# Mutating a nanobody against a methyltransferase

The target is a class I SAM-dependent methyltransferase from Actinomycetes.

Target sequence, possibly a single domain: MLDVGCGTGVPVARSLAATGRRVTGVDISDVQIRRARELVPEAEFIRADATTLAFPPEAFDAVVCLYALIHIPVGEQPALLGRIASWLRPGGWLLVTTGHQAWTGTDEDWLGGGAAMWWSHADAATNRSWLLCAGLEVAHEEFVPEGDSGHVLFWARRPVS

Starting nanobody binder, numbered sequentially rather than by an antibody scheme: QVQLVESGGGLVQAGGSLRLSCAASGSTISIYILGWYRQAPGKQREVVATSFSADYTDYADSVKGRFTISRDNDKNTVDLQMNNLKPEDTADYYCRALRILSAESVLDYWGQGTQVTVSS

Predicted starting complex, target first:
């Protein structure tokens, strides 16, 4: 399993590792990766930029992308979804969060190379279209509230060819 | 709130079969990663079987070919069929339902357990 934007590995990478699957977490932050290795020693963690990340085709049976997608420029998001889809085996799953509303700014605690923090809810239909264009089937779509806002959660599947 | 209640445990002779059932209430299980775990006396809890979806399942090597996890969305249950039981399968068996909502939020529910004893 691949966790893109894994942070400290808690709670997501740790919860996935407890299913007995091998988990690889990726995050751009050195601080987060060091903490993740301490907190979740049973998983593998790699410091990398999600926008340049590369894996062999069909390397993973599942990919989780809960944070990294909504923090890159919207114009780059379809390309990332396409790469993620290529990394999935046939019948594999993608769990992804999408933006709820546009927000442009630098988080002062953000350690990555100059990416603006933003999200958009108006792109839910667009994100669904990008998942379909990437060859994925949307099995579940849900708005997850967070305070006065929230995000959209997609469960997508690569069809069995 | 999801509540999980296991049933079907008991005493069985080696080579026998048992079917464990986990009834869920409070939410539908169709959107959860489901699993069966076990803990033998003096040992750490270990995964036995995981259902990521109806057609995506995984098993611990020690139970492959003997145990089958299945889910029933209409009954809101996840079952573990255990065949060709061995004394080393003796443990408390726990049902788990995991739902990932965000990078910082998971829903992780455990049952209270059901005991399985396999006599030689």
């Amino acid at each position: 399993m691949l966790d893109v934007g894994c942070g400290t590995g808690v709670p997501v990478a740790r919860s996935l590792a407890a299913t007995g699957r091998r988990v690889t977490g990726v995050d751009i932050s050195d601080v987060q990766i060091r903490r993740a290795r301490e907190l979740v020693p049973e998983a593998e963690f790699i410091r990398a930029d999600a926008t340049t990340l590369a894996f062999p085709p069909e390397a993973f049976d599942a990919v989780v992308c809960l944070y990294a997608l909504i923090h890159i420029p919207v114009g780059e998001q379809p390309a990332l979804l396409g790469r993620i889809a290529s990394w999935l085996r046939p019948g594999g799953w993608l769990l992804v969060t999408t933006g709820h509303q546009a927000w442009t700014g630098t988080d002062e605690d953000w350690l990555g190379g100059g990416a603006a923090m933003w999200w958009s809810h108006a792109d839910a239909a667009t994100n669904r279209s990008w998942l379909l264009c990437a060859g994925l089937e949307v099995a579940h779509e849900e708005f997850v509230p967070e305070g006065d806002s929230g995000h959209v959660l997609f469960w997508a599947r690569r069809p069995v060819s | 709130q999801v509540q999980l209640v296991e049933s079907g445990g008991g005493l069985v002779q080696a080579g026998g079969s048992l079917r464990l059932s986990c009834a869920a209430s409070g939410s539908t299980i169709s959107i959860y990663i489901l699993g069966w775990y076990r803990q033998a006396p003096g040992k750490q809890r270990e995964v036995v079987a995981t259902s990521f979806s109806a057609d995506y399942t995984d098993y611990a090597d020690s139970v492959k070919g003997r145990f089958t996890i299945s889910r029933d969305n209409d009954k809101n249950t996840v079952d573990l069929q255990m065949n060709n039981l061995k004394p080393e399968d003796t443990a408390d068996y726990y049902c788990r339902a995991l739902r990932i909502l965000s990078a910082e939020s998971v829903l992780d529910y455990w049952g209270q357990g059901t005991q399985v004893t396999v006599s030689s």

All structures and binding effects described here are computed predictions, not measurements.

## Step 1: Ser102Thr + Val106Pro

In the binder's CDR3 loop, Ser102 grazes target Val12, Leu66, Glu146 and His151, while Val106 rests against target Pro11 and Val12. How does Ser102Thr + Val106Pro affect binding?

Prediction: Binding is greatly impaired, and the starting design stays. The variant cannot be placed reliably on the target, so its contacts are unknown. Proline may distort the loop, or branched threonine may crowd its site.

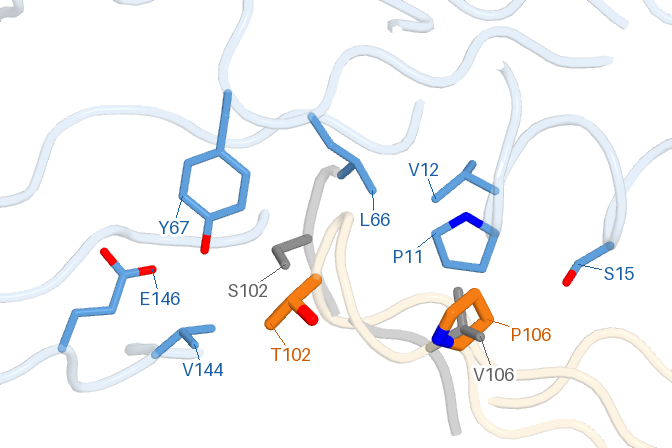
Val106Pro and Ser102Thr, with old side chains gray, new ones orange, and target residues including Pro11, Val12 and Leu66 blue. Here and below, any dashes link polar atoms that lie close in one sampled model; the text goes by what most predictions agree on, which may be fewer bonds.

## Step 2: Phe52Met + Asp108His

Phe52 in the binder's CDR2 lies against target Met1 and Arg21, and CDR3 Asp108 just reaches target Ser15. Does Phe52Met + Asp108His give better affinity than the best design so far?

Prediction: No, about equal affinity, and the mutations are not kept. Met52 contacts target Met1 and Trp93, and His108 hydrogen-bonds to target Ser15, but binder Arg96 loses its bond to that serine's backbone. Gains and losses may cancel.

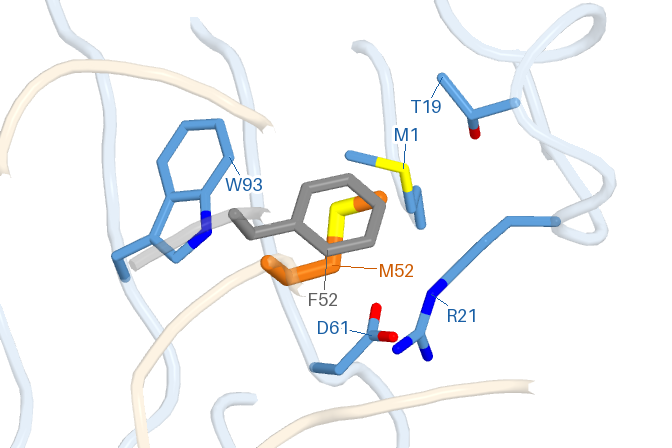
Phe52Met with target Met1, Arg21 and Trp93.

## Step 3: Tyr56Val + Arg99Trp

CDR2 Tyr56 sits against target Arg21, Asp61 and Trp93, hydrogen-bonding to the aspartate. CDR3 Arg99 forms a salt bridge with target Glu142. Is the nanobody a worse binder after Tyr56Val + Arg99Trp?

Prediction: Yes, far worse, so both mutations are dropped. No dependable bound structure emerges. Valine lacks tyrosine's hydroxyl and tryptophan lacks arginine's charge, and either loss could matter.

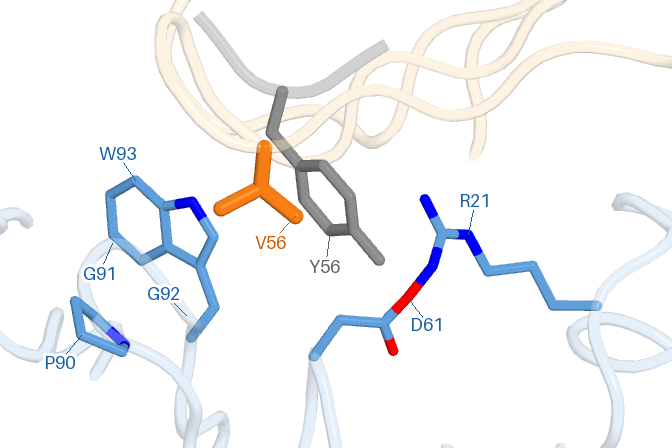
Tyr56Val with target Arg21, Asp61 and Trp93.

## Step 4: Leu98Ser + Arg99Glu

In CDR3, Leu98 contacts target Ser15, and Arg99 pairs with target Glu142. Is Leu98Ser + Arg99Glu likely to harm binding?

Prediction: Yes, likely very harmful, and neither mutation is kept. The binder's position becomes uncertain. Glu99 would plausibly repel target Glu142, while serine offers less packing surface than leucine.

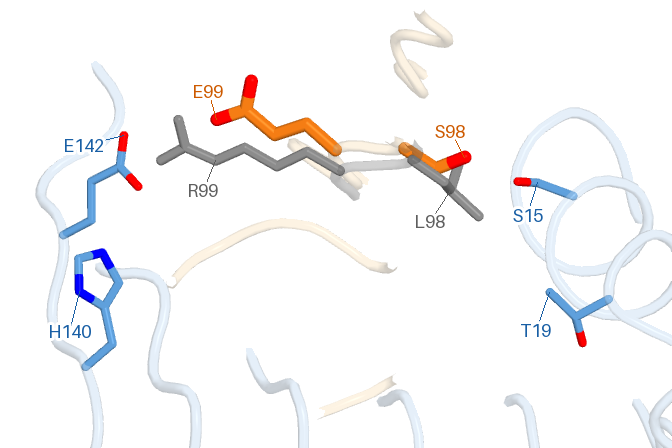
Arg99Glu and Leu98Ser with target Ser15 and Glu142.

## Step 5: Ser53Pro + Tyr56Glu

In CDR2, Ser53 touches and hydrogen-bonds to target Trp93, and Tyr56 lies among target Arg21, Asp61 and Trp93. Is the Ser53Pro + Tyr56Glu variant a tighter or looser binder than the best design so far?

Prediction: Tighter, and both mutations carry forward. Pro53 rests on target Trp155. Glu56 forms salt bridges with target Arg21 and Arg89 and a hydrogen bond with target Trp93, while binder Ala54 gains contact with target Arg157. A negative charge probably suits this arginine-rich patch, though proline may also contribute.

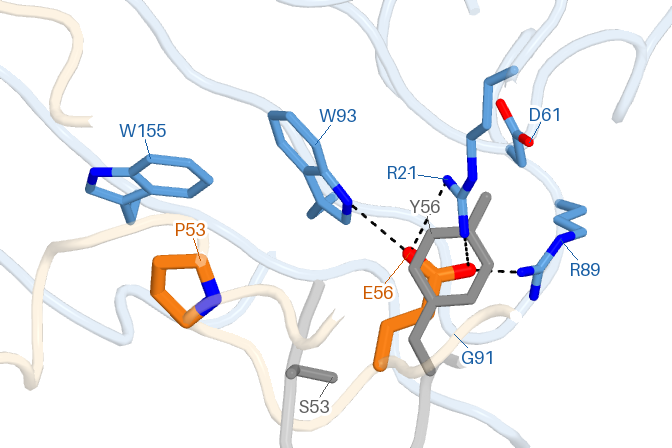
Tyr56Glu and Ser53Pro with target Arg21, Arg89, Trp93 and Trp155.

## Step 6: Thr50Phe + Leu101Phe

CDR2 Thr50 now only brushes target Thr19, and the backbone of CDR3 Leu101 hydrogen-bonds to target His151. What happens to binding if Thr50Phe + Leu101Phe is introduced?

Prediction: Binding decreases sharply, so the step 5 design stays. Phe101 keeps the backbone bond and contacts target Val144. Phe50 presses on target Arg21, which loses its salt bridge to binder Glu56. The added bulk may disturb that charged patch.

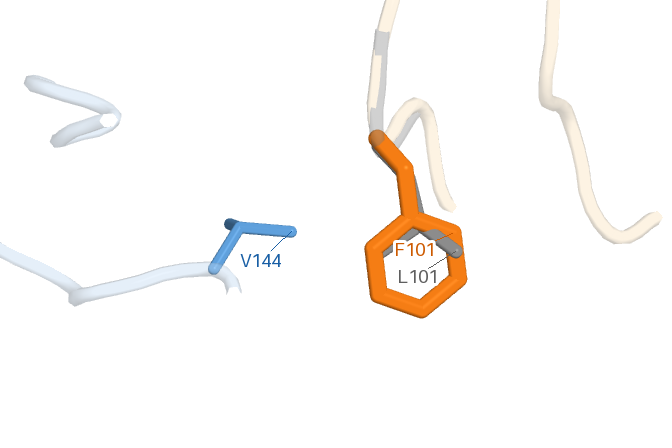
Leu101Phe with target Val144.

## Step 7: Ile33Phe + Ser105Asn

Ile33 in the binder's CDR1 leans on target Trp155, and CDR3 Ser105 skims target Pro11. What is the binding outcome of Ile33Phe + Ser105Asn?

Prediction: Impaired binding, and the pair is discarded. Phe33 reaches target Leu16, Trp93 and Trp155, while Asn105 stays peripheral. These contacts do not explain the decline.

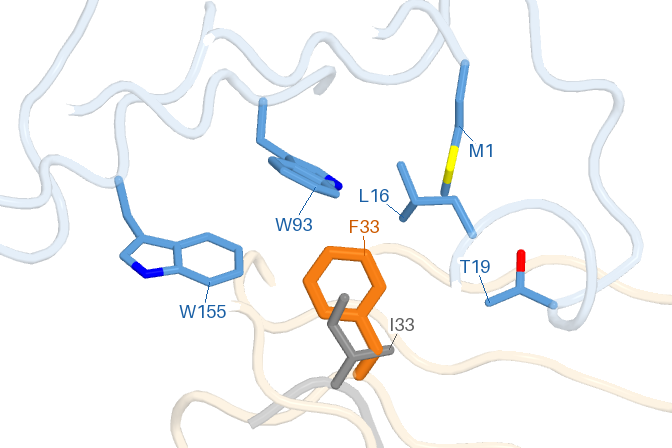
Ile33Phe with target Leu16, Trp93 and Trp155.

## Step 8: Leu98Ile + Ser102Gln

In CDR3, Leu98 sits against target Ser15, and Ser102 lightly touches target Val12, Leu66, Glu146 and His151. Does Leu98Ile + Ser102Gln improve affinity over the best design so far?

Prediction: No, much poorer affinity, and neither mutation is retained. Ile98 only grazes target Ser15 and Thr19. Gln102 contacts target Tyr67 and His151, hydrogen-bonding to the tyrosine. Isoleucine's different branching may loosen the packing, or glutamine may be too large for its site.

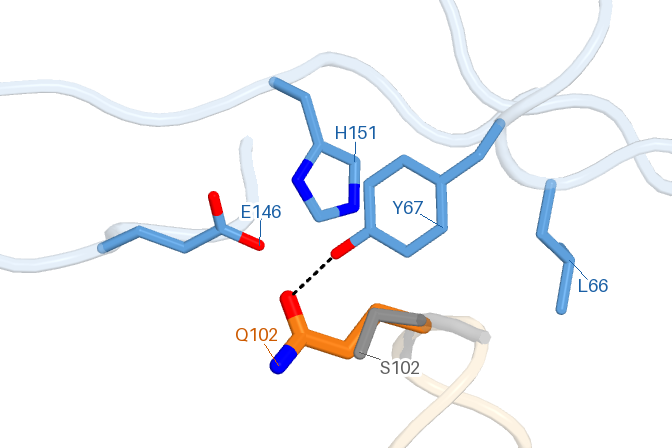
Ser102Gln with target Tyr67 and His151.

## Step 9: Pro53Phe + Ala103Ile

CDR2 Pro53 contacts target Trp155, and CDR3 Ala103 lies against target Leu66 and Tyr67. Does Pro53Phe + Ala103Ile make a worse binder than the best design so far?

Prediction: No, it binds better, and both mutations carry forward. Phe53 spreads across target Trp93, Ala139 and Trp155, while Ile103 rests on target Tyr67. An aromatic ring plausibly covers the tryptophan patch more fully than proline, although the two mutations' effects cannot be separated.

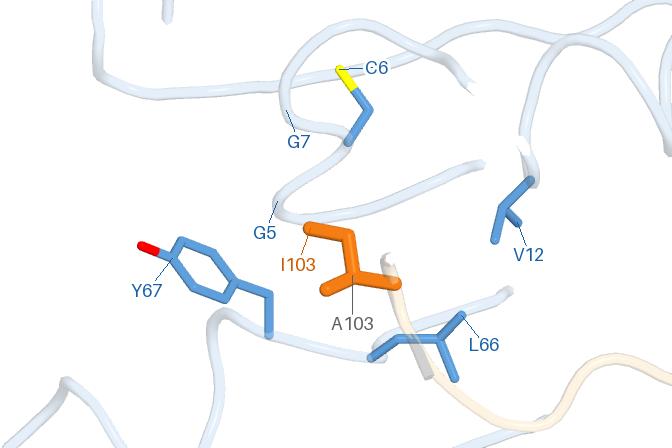
Ala103Ile with target Val12, Leu66 and Tyr67.

## Step 10: Arg99Tyr + Val106Gln

In CDR3, Arg99 makes its salt bridge to target Glu142, and Val106 nestles against target Pro11 and Val12. Is Arg99Tyr + Val106Gln likely to damage binding?

Prediction: Yes, severely, so the step 9 design stays. No trustworthy binding arrangement is found. Removing the positive charge, putting an amide on a nonpolar patch, or both could be responsible.

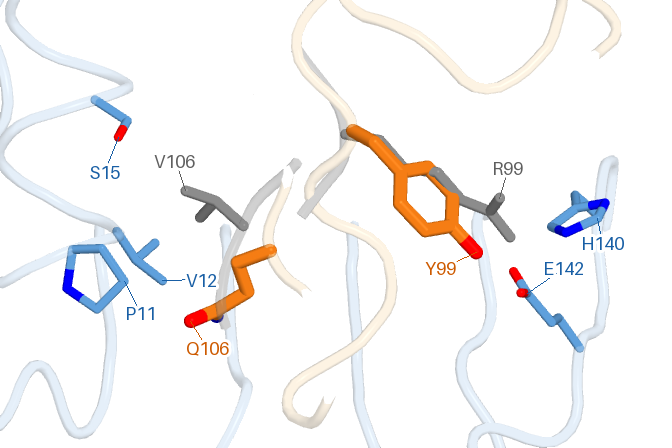
Val106Gln and Arg99Tyr, overlaid on the earlier design's pose, with target Pro11, Val12 and Glu142.

## Step 11: Glu104Ser + Ser105Lys

CDR3 residues Glu104 and Ser105 make only glancing contact with target Pro11. Does the Glu104Ser + Ser105Lys variant bind more tightly or more loosely than the best design so far?

Prediction: Neither; affinity is about the same, and the pair is not adopted. Both new residues still only skim target Pro11, which may be why the change in charge matters little.

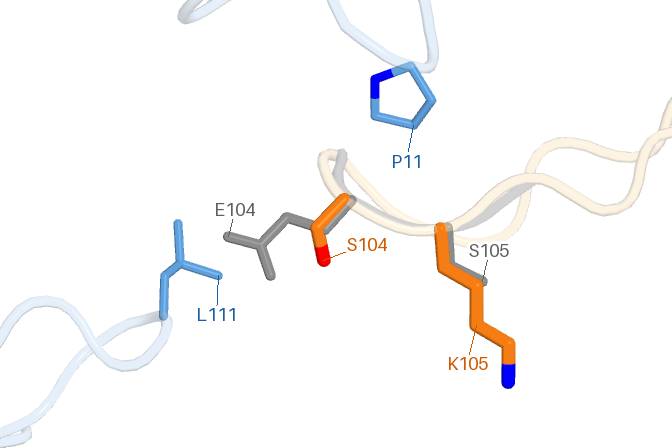
Glu104Ser and Ser105Lys with target Pro11 and Leu111.

## Step 12: Glu104Gln + Val106Met

In CDR3, Glu104 hardly reaches target Pro11, whereas Val106 sits on target Pro11 and Val12. Suppose Glu104Gln + Val106Met is introduced: what happens to binding?

Prediction: Binding falls steeply, and the mutations are dropped. Met106 keeps valine's partners and adds target Ser15, but binder Ile33 loses contact with target Trp93. The longer side chain may shift how the nanobody sits.

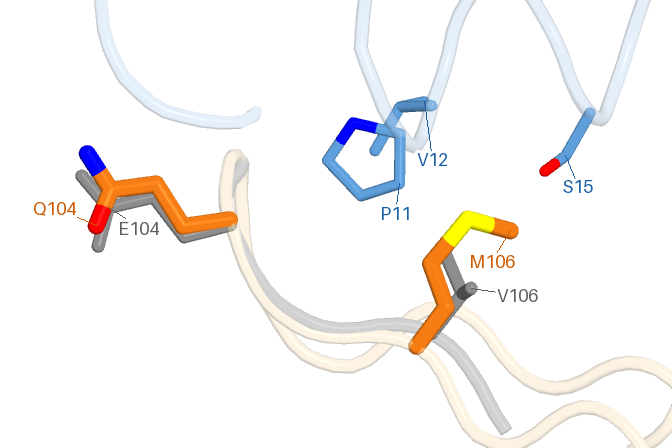
Val106Met and Glu104Gln with target Pro11, Val12 and Ser15.

## Step 13: Ser105Gly + Val106Leu

In CDR3, Ser105 brushes target Pro11, and Val106 contacts target Pro11 and Val12. How would you characterise binding after Ser105Gly + Val106Leu?

Prediction: Greatly impaired, so neither mutation is kept. Gly105 has no lasting target contact, and Leu106 retains target Pro11 but not Val12. Being hydrophobic seems insufficient here without valine's compact shape, though glycine may also loosen the loop.

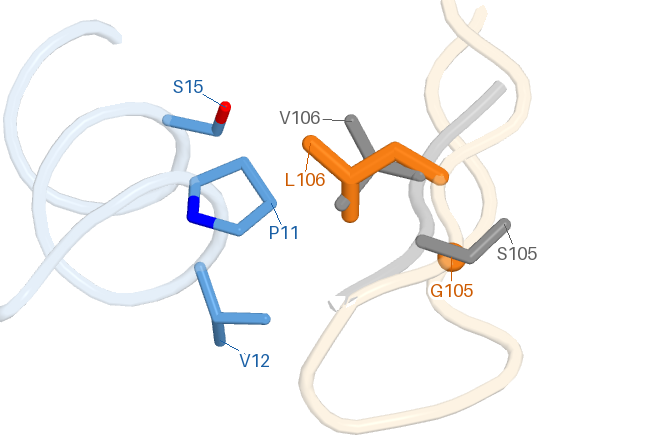
Val106Leu and Ser105Gly with target Pro11, Val12 and Ser15.

## Step 14: Phe52Ser + Leu101Asp

CDR2 Phe52 lies among target Met1, Thr19, Arg21 and Trp93. CDR3 Leu101 contacts target Val144 and bonds through its backbone to target His151. Does Phe52Ser + Leu101Asp give better affinity?

Prediction: No, poorer affinity, and the pair is set aside. Ser52 retains only target Trp93, while Asp101 loses the backbone bond and grazes target Val144 and Leu153. Some packing appears elsewhere, but binder Tyr37 and Thr50 lose hydrogen bonds to the target backbone, and Glu56 loses its bridge to target Arg89. Smaller polar groups probably fill these sites poorly.

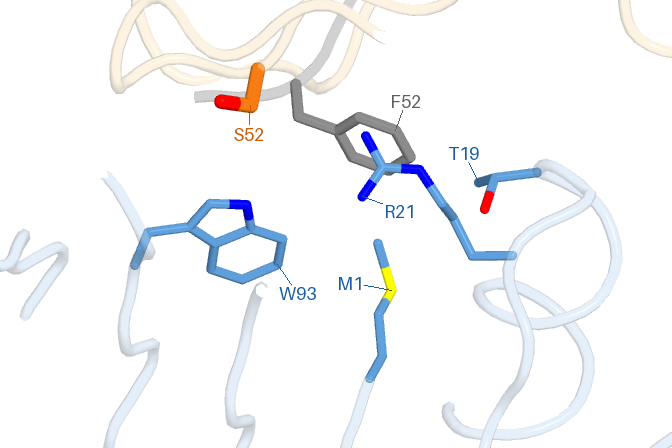
Phe52Ser with target Met1, Thr19, Arg21 and Trp93.

## Step 15: Ser102Leu + Glu104Ile

In CDR3, Ser102 faintly contacts target Val12, Leu66, Glu146 and His151, and Glu104 skims target Pro11. Is the nanobody a worse binder after Ser102Leu + Glu104Ile?

Prediction: Yes, much worse, and both mutations are discarded. Leu102 settles against target Val144, while Ile104 stays peripheral. The contacts offer no clear cause, but steps 1 and 8 also fit a need for a small residue at binder position 102.

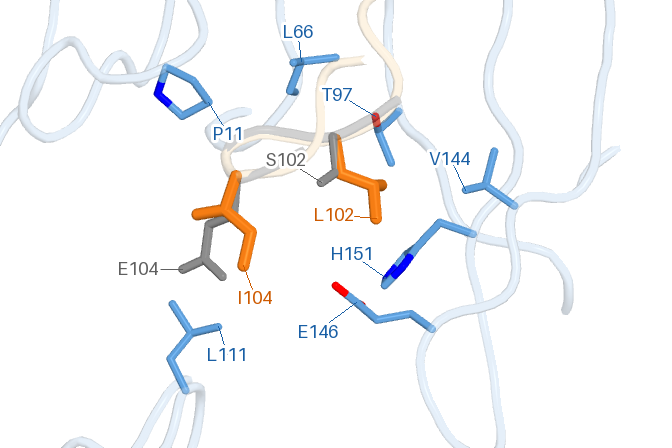
Ser102Leu and Glu104Ile with target Pro11, Val144 and His151.

## Step 16: Ile31Ser + Leu101Gly

CDR1 Ile31 rests on target His140. CDR3 Leu101 touches target Val144, and its backbone bonds to target His151. Is Ile31Ser + Leu101Gly likely to harm binding?

Prediction: Yes, likely harmful, so the pair is not kept. Ser31 contacts target Trp155 instead, and Gly101 makes only faint contacts, without the backbone bond. Binder Phe52 and Ile103 lose their packing against target Trp93 and Tyr67, respectively. Trimming hydrophobic side chains may unsettle the wider interface.

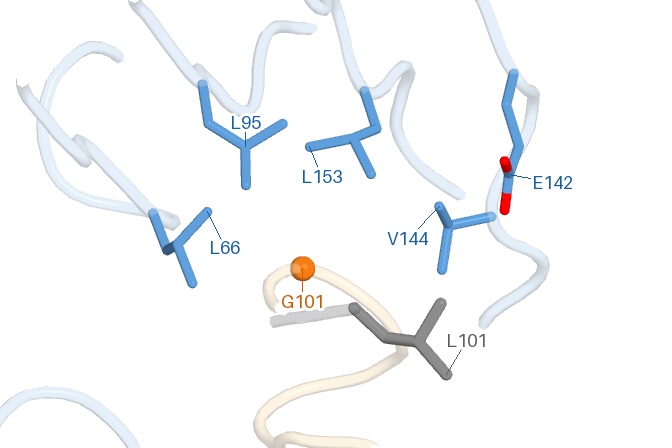
Leu101Gly with target Leu66, Leu95, Val144 and Leu153.

## Step 17: Ile100Val + Val106Met

In CDR3, Ile100 tucks against target Val12, Leu16 and Leu95, and Val106 against target Pro11 and Val12. Is the Ile100Val + Val106Met variant a tighter or looser binder than the best design so far?

Prediction: Far looser, and neither mutation is retained. Val100 trades target Leu16 for Leu66, Met106 adds target Ser15, and binder Ser102 gains target Tyr67. The similar result in step 12 casts suspicion on methionine, but shortening Ile100 may also hurt.

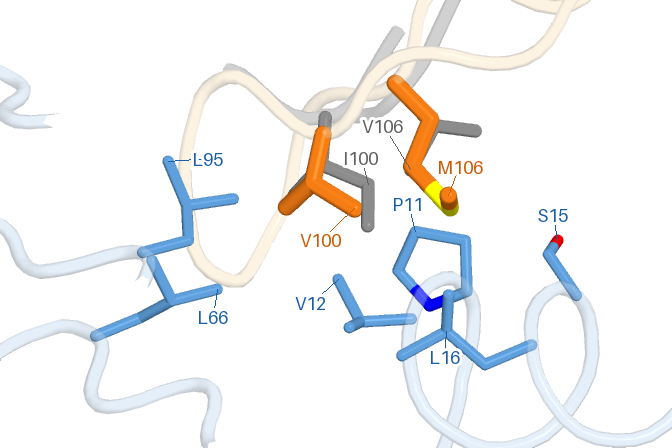
Ile100Val and Val106Met with target Pro11, Val12, Leu16 and Leu95.

## What the predictions favor

The best design overall comes from step 9. It carries Ser53Phe + Tyr56Glu + Ala103Ile and is predicted to bind better than the start, with moderate confidence in its modelled interface.

Final sequence: QVQLVESGGGLVQAGGSLRLSCAASGSTISIYILGWYRQAPGKQREVVATSFFADETDYADSVKGRFTISRDNDKNTVDLQMNNLKPEDTADYYCRALRILSIESVLDYWGQGTQVTVSS

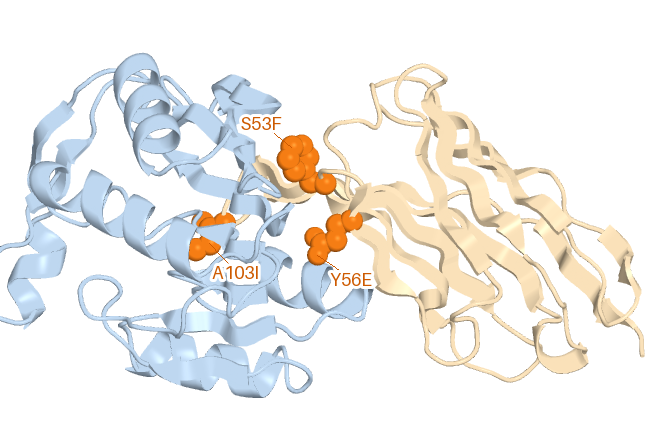
The final complex, with the target pale blue, the binder pale orange and side chains that differ from the start as orange spheres.

Because mutations come in pairs, preferences at single positions are inferences. In CDR2, the predictions favor an aromatic residue at 53 against target Trp93 and Trp155, and glutamate at 56 facing target Arg21 and Arg89, despite the like charge of target Asp61 nearby. Binder Asp58 also pairs with target Arg21. Position 52 appears to suit a sizeable nonpolar group, such as phenylalanine or methionine.

In CDR3, they favor arginine at 99 opposite target Glu142, and aliphatic side chains at Leu98, Ile100, Leu101, Ile103 and Val106. Positions 104 and 105 are peripheral and tolerate at least serine and lysine together. In CDR1, Ile31 and Ile33 supply packing against the target's rings.

The changes to avoid are removing the binder's charge at 99, enlarging Ser102 and replacing Val106, since every variant containing one is predicted to bind far worse. Replacing Leu101 or putting phenylalanine at 33 or 50 also accompanies predicted losses. This target appears to favor complementary charges and nonpolar side chains sized to each site.